# Swapping side chains on a minibinder for a Pseudopedobacter acetyltransferase

A phenylalanine on one strand of the GCN5-related N-acetyltransferase from Pseudopedobacter offers an aromatic ring in an otherwise rather polar neighbourhood. That patch is where our 74-residue minibinder sits. All structures and binding outcomes here are computational estimates, and none has been measured.

The target: MEINLNIEQVTPELVWNVRQEVLYPDLGLEAVKLDDDFIGTHFGAFVDNKLAGVVSVYEDGDKLLFRKFSVRDEFQNKKIGSQLMEYVLNHAKLMEKNTIWCNARASALYFYKKFGFVSNGKTFTKNGINFMTIEKEI

The starting binder: MIILEEDNILIEIVSFIKLIHITTYLAYVNGDLTQIRVEKIRGRVDIVVFTQPDTNFSDKQLKQIKKIIKEKEV

Folding the sequences together gives this model.
């Protein structure tokens, strides 16, 4: 069956449920909101018009920061994450940014390496989860 | 909050993003969190309804949602 994928800008309220479900399943909805959600740009990946994944992007001078990249489990193995990541990379290029970066969960590093991200050596632990700062030149 | 109701469809618009040719509404449609994209180019209005995975509007409901939103854009 052919998958109909659309990637659309979404409002912050729409991303919070996906963040909670995918990234923070043991926390309440208030814990997944970011202070700067209303100044960021948010994208949703929709499979047959159903929300499958989200990401939030923020300008950081000449760089683009992305945060809370997440795809729902029922949409895994459909390359939704890869297509959403390609969309974000193209967005950074259109915004004429030099670098795109993220604090990524260490467990997800394999995924980001496929797109040319590399660790810059900075690591930290938050809420028992290991993070690495990763970046890619555009 | 903008409330639209017609033919057993209740749309409660809670926020929006407005661009040049596209307005995207976030709404509760019969209680279900729903994103509705409206694109207007050269007198044509295209409306797409995006839902959470567990929301299952019938084809009739989708047509009615689009009708209500299209009337709002006039």
């Amino acid at each position: 069956m052919e998958i109909n994928l659309n990637i659309e800008q979404v409002t912050p309220e729409l991303v919070w449920n996906v963040r909670q479900e995918v990234l923070y399943p043991d926390l309440g909805l208030e814990a997944v909101k970011l202070d700067d959600d209303f100044i960021g740009t948010h994208f949703g990946a929709f499979v047959d018009n159903k929300l499958a994944g989200v990401v939030s992007v923020y300008e950081d001078g000449d760089k683009l920061l992305f945060r809370k990249f997440s795809v729902r489990d029922e949409f895994q193995n459909k390359k939704i994450g890869s297509q959403l990541m390609e969309y974000v990379l193209n967005h950074a290029k259109l915004m004429e940014k030099n670098t795109i970066w993220c604090n990524a969960r260490a467990s997800a590093l394999y995924f980001y390496k496929k797109f040319g991200f590399v660790s810059n050596g900075k690591t930290f632990t938050k809420n028992g989860i290991n993070f690495m700062t990763i970046e890619k030149e555009i | 909050m903008i409330i639209l109701e017609e033919d057993n469809i209740l749309i409660e618009i809670v926020s929006f993003i407005k661009l040049i040719h596209i307005t995207t509404y976030l709404a509760y449609v019969n209680g279900d969190l729903t994103q509705i994209r409206v694109e207007k180019i050269r007198g044509r209005v295209d409306i797409v309804v995006f839902t959470q995975p567990d929301t299952n509007f019938s084809d009739k409901q989708l047509k009615q949602i689009k009708k209500i939103i299209k009337e709002k854009e006039v």

The phenylalanine is the target's F46. Binder F50 rests against it, while binder T51 pairs backbone to backbone with target N49 and L51. Each design makes one swap in the parent, meaning the best binder so far.

1. How does P53W affect affinity? Binder P53, in a loop, lies against target R72 and F75 and hydrogen-bonds through the backbone to K50. There is no discernible predicted effect, so the parent stays. Tryptophan touches K50, R72 and F75, but the backbone bond goes, as do binder Q52's bond to R72 and some of binder I17's packing. Gains and losses may cancel.

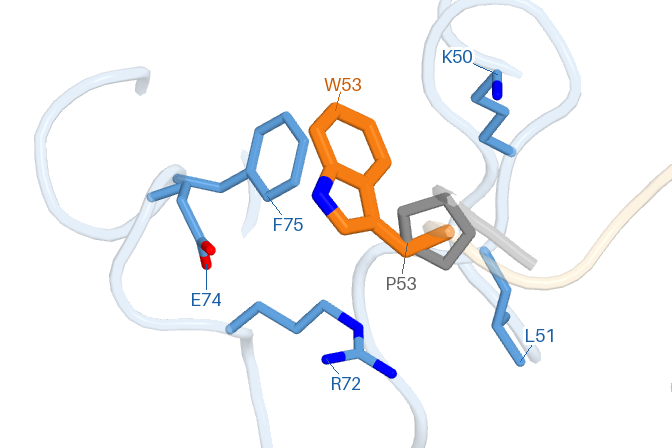
P53W near target K50, R72 and F75, with the old side chain in gray, the new one in orange and target residues in blue. Only one of the repeated predictions is pictured each time, with dashes for its possible hydrogen bonds; some don't hold up in repeat predictions, and the text doesn't count them.

2. Is binding enhanced by L19I? This binder loop leucine only grazes target Q9. No, predicted binding is diminished, and the swap is dropped. The variant cannot be placed reliably on the target, which such a faint original contact does not explain.

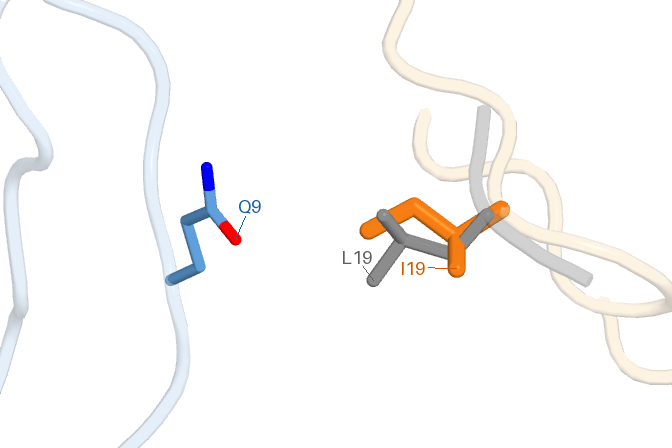
L19I beside target Q9.

3. What's the verdict on N56Y? Binder N56 hydrogen-bonds from a loop to target K50. Unfavorable: binding is predicted to weaken, so asparagine stays. No dependable binding mode emerges. A bulky ring may be unable to reproduce the short amide's bond to the lysine.

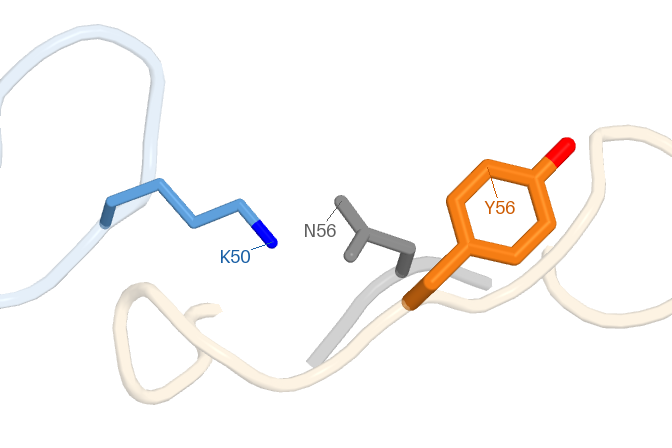
N56Y beside target K50.

4. What does R37H do to affinity? Binder R37, on the fourth strand, lies along target E8 and forms a salt bridge with it. Predicted affinity decreases, and arginine is kept. The variant's placement is uncertain, but histidine is shorter and mostly neutral, so it probably cannot maintain the bridge.

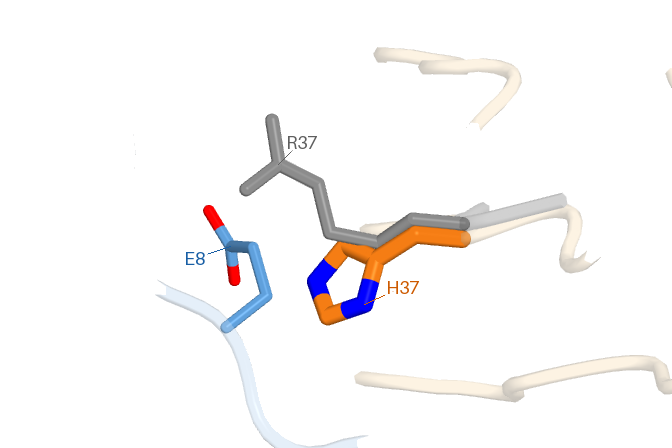
R37H beside target E8.

5. Does Q35E enhance binding? On the same strand, binder Q35 hydrogen-bonds to the backbone of target Q9 and touches V10 and L14. No, computed binding is diminished, and the parent stands. The model finds no convincing arrangement for the complex. Glutamate lacks the amide's hydrogen-bond donor and would bring negative charge near target E8, either of which could hurt.

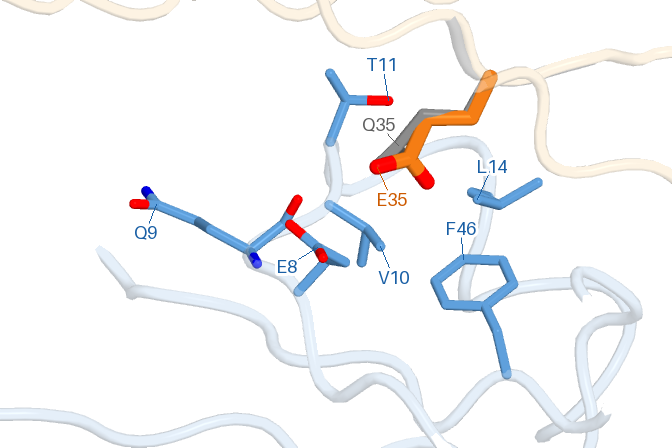
Q35E laid onto the parent's pose, with target E8, Q9, V10 and L14 nearby.

6. What's the binding verdict on Q52E? Binder Q52 reaches from a loop to hydrogen-bond with target R72. Strongly favorable: predicted binding is much stronger, and this becomes the parent. E52 forms a salt bridge with R72 and, in this model, a hydrogen bond to target N17. The chemical change is the same as at position 35, but here the new charge meets an opposite one, which likely explains the gain.

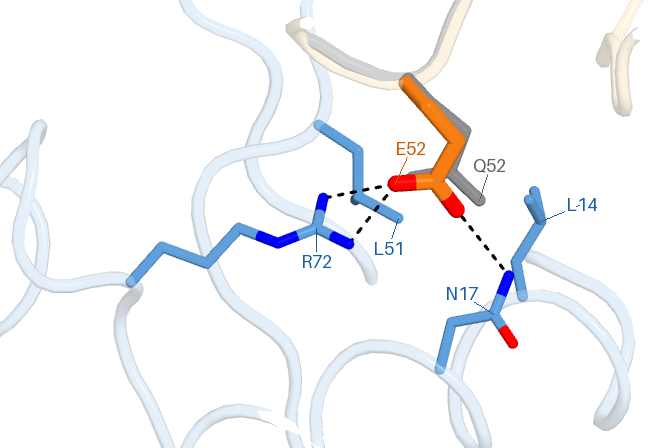
Q52E with target N17 and R72.

7. How does affinity respond to F50Y? Binder F50, on the fifth strand, nestles against target E8, F46 and N49. Predicted affinity increases, and the swap is carried forward. Tyrosine keeps that packing and adds a hydrogen bond to E8. Its hydroxyl plausibly helps by giving the glutamate a polar partner at the edge of the ring.

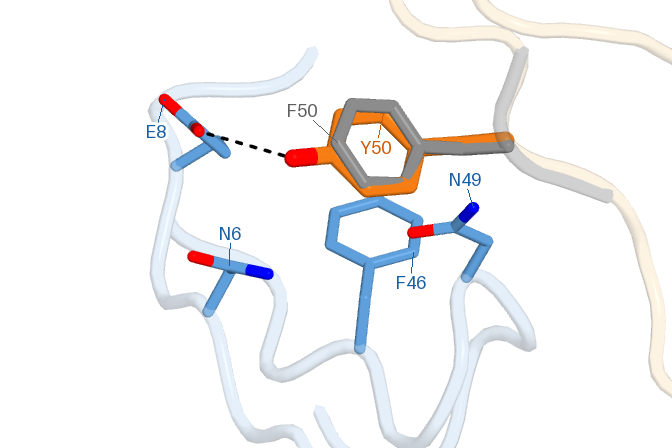
F50Y among target E8, F46 and N49.

8. Is binding improved by V48T? Binder V48, also on the fifth strand, just brushes target N49. No, it is essentially unaltered in the prediction, so valine remains. Threonine has a similar shape and makes the same glancing contact, with no evident partner on the target for its hydroxyl.

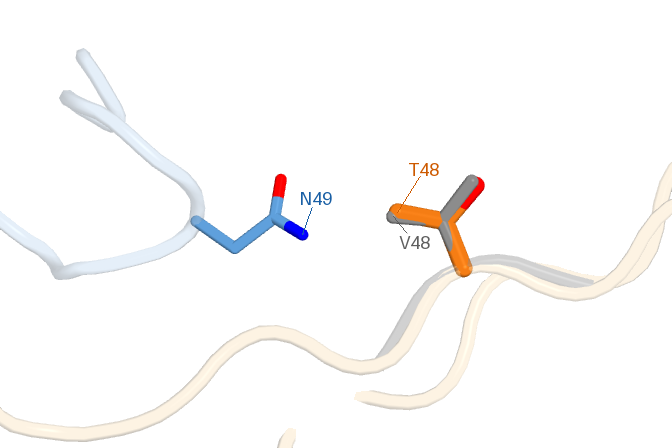
V48T beside target N49.

9. What's the verdict on S15N? Binder S15, on the second strand, is only just within reach of target T11 and E13. Favorable: binding is predicted to strengthen, and N15 joins the parent. Asparagine settles against both residues and hydrogen-bonds to E13. The longer polar side chain seems to close a gap that serine leaves open.

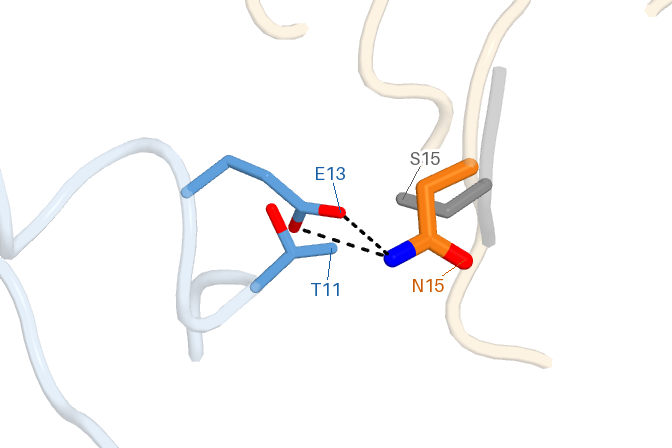
S15N with target T11 and E13.

10. What effect does L26A have on affinity? Binder L26, on the third strand, presses against target T11, E13 and L14. Computed affinity increases, so alanine is adopted. It touches only T11, while elsewhere binder P53 picks up contact with target E74. Leucine may have been crowding the start of the target's helix, and trimming it may let the binder seat better.

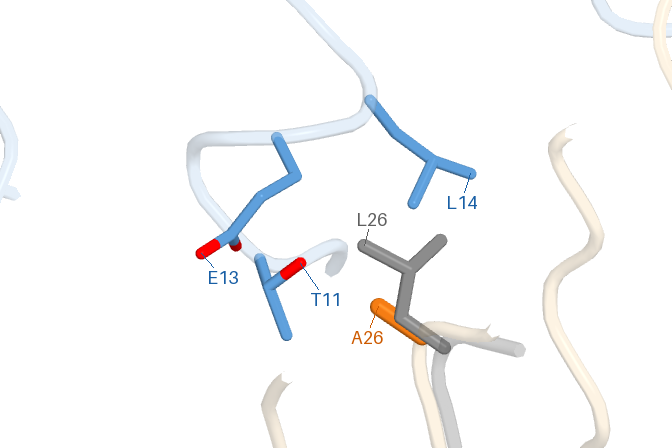
L26A facing target T11, E13 and L14.

11. Does Y50R strengthen binding? Binder Y50 hydrogen-bonds to target E8 and lies against it, F46 and N49. No, predicted binding is greatly diminished, and tyrosine stays. Arginine makes a salt bridge with E8, hydrogen-bonds to N49 and still touches F46, though binder P53 loses E74. These contacts hardly explain so large a drop. Perhaps a charge is costly beside F46, especially with binder R37 already paired to E8.

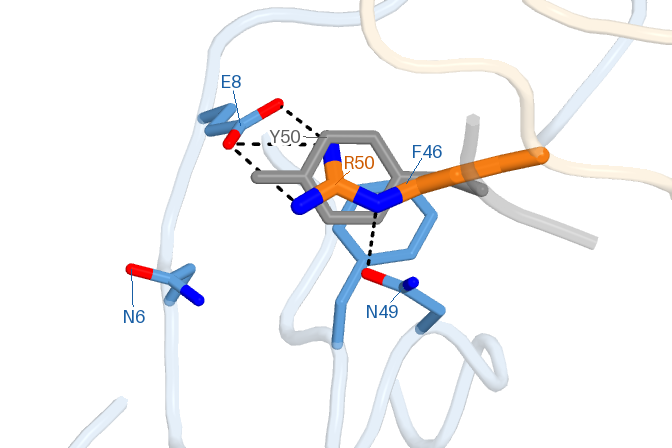
Y50R among target E8, F46 and N49.

12. What's the binding verdict on N15D? Binder N15 rests on target T11 and E13 and hydrogen-bonds to the latter. Indifferent: no real change is predicted, and asparagine is retained. Aspartate keeps the packing but loses the bond and puts like charge close to E13. That this is tolerated suggests that the side chain's shape and polarity matter more than that particular bond.

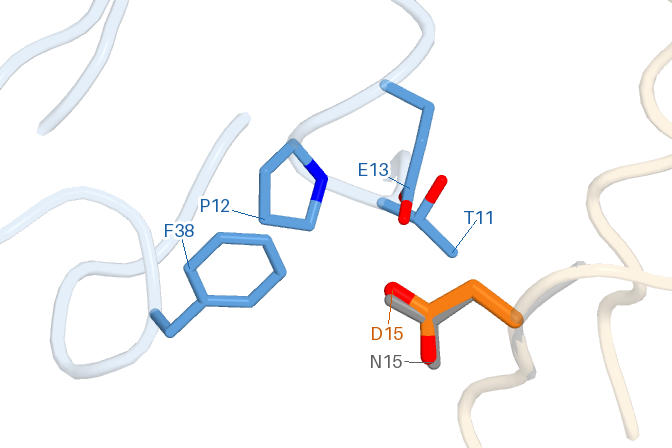
N15D with target T11 and E13.

13. How does Y50L affect affinity? The parent's tyrosine spans target E8, F46 and N49, with its hydrogen bond to E8. No discernible effect is predicted, so Y50 remains. Leucine holds on to F46 and N49, and binder Q35 now hydrogen-bonds to E8, possibly making up for the missing hydroxyl. A largely nonpolar side chain seems to suit this spot, and it need not be aromatic.

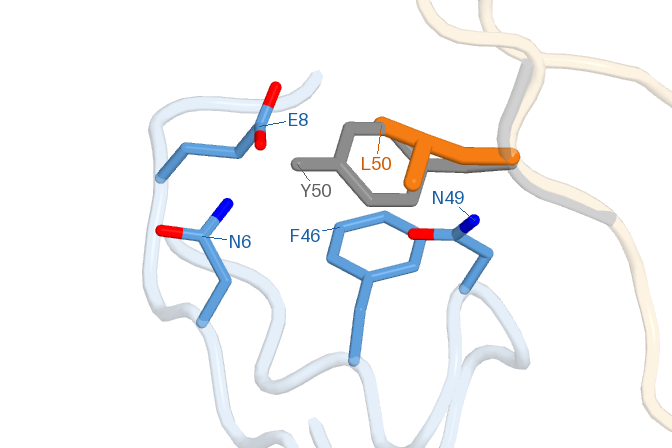
Y50L among target E8, F46 and N49.

14. Is binding enhanced by I17S? Binder I17, on the second strand, covers target Q9, V10 and T11. No, modelled binding is diminished, and isoleucine is kept. Serine makes no lasting contact with the target, probably because it is too small to replace that hydrophobic packing.

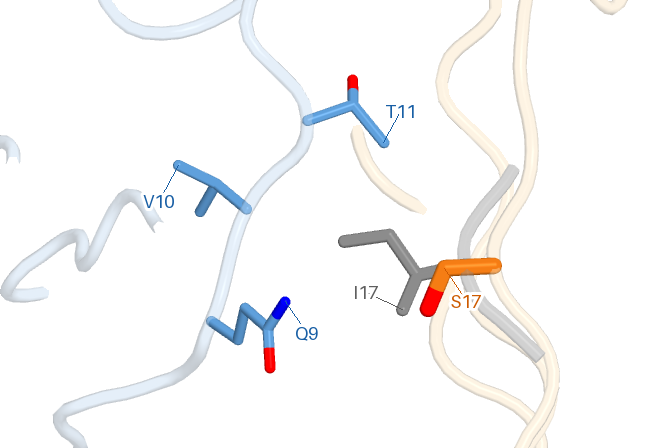
I17S facing target Q9, V10 and T11.

15. What's the verdict on N15V? The parent's asparagine touches target T11 and both touches and hydrogen-bonds to E13. Very unfavorable: predicted binding is far weaker, so the parent is unchanged. Valine reaches only T11, and binder I17 slips off target V10. Since aspartate manages without the hydrogen bond, the likelier problem is a branched, nonpolar side chain that loses E13 altogether and disturbs its neighbour.

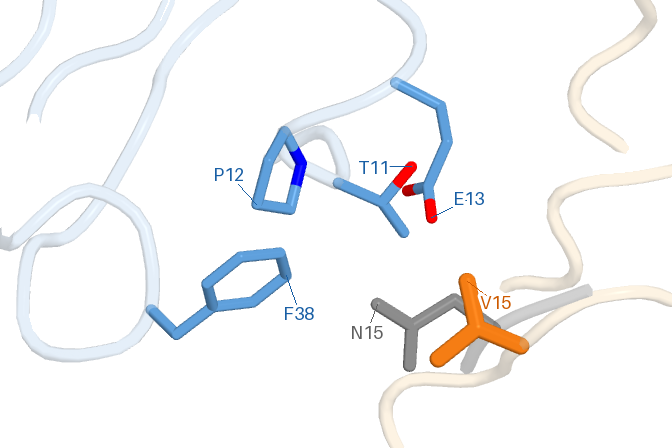
N15V with target T11 and E13.

16. What does A26I do to affinity? Binder A26 contacts only target T11. Predicted affinity decreases, and alanine stays. Isoleucine adds contact with target L14, but binder N15 no longer lies against E13. With both leucine and isoleucine trailing alanine, this position appears to be short of room.

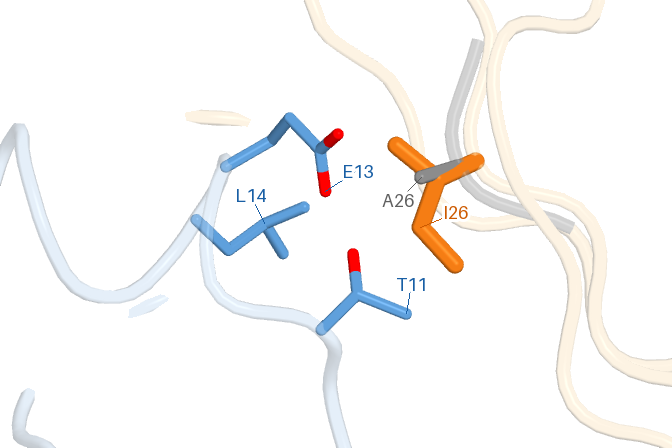
A26I facing target T11, E13 and L14.

The best binder comes from design 10 and carries S15N/L26A/F50Y/Q52E. It is predicted to bind far better than the start, with a confidently modelled interface.

Its sequence: MIILEEDNILIEIVNFIKLIHITTYAAYVNGDLTQIRVEKIRGRVDIVVYTEPDTNFSDKQLKQIKKIIKEKEV

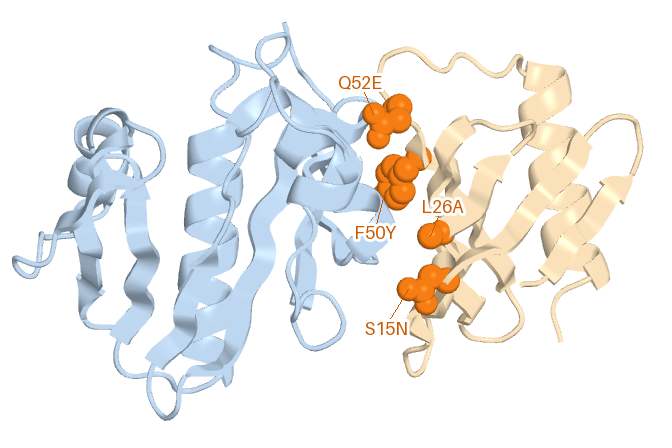
The final complex, with the target in pale blue, the binder in pale orange and side chains that differ from the start as orange spheres.

So what does this target want? The predictions favor a binder that pairs its backbone with target N49 and L51, as T51 does, and matches the charges on either side: glutamate at binder position 52 for target R72, and arginine at 37 for target E8. Position 50 does well with tyrosine or leucine against target F46. Glutamine at 35 serves the target's Q9 backbone, and asparagine at 56 serves its K50. Around target T11, the preference is for hydrophobic isoleucine at 17, polar asparagine or aspartate at 15, and little alanine at 26. Positions 48 and 53 each tolerate the one alternative tried.

The predictions argue against arginine at binder position 50, valine at 15, bulk at 26 or 56, serine at 17, glutamate at 35, histidine at 37 and, for unclear reasons, isoleucine at 19. An added contact, even a salt bridge, appears to help only when the side chain also fits its surroundings.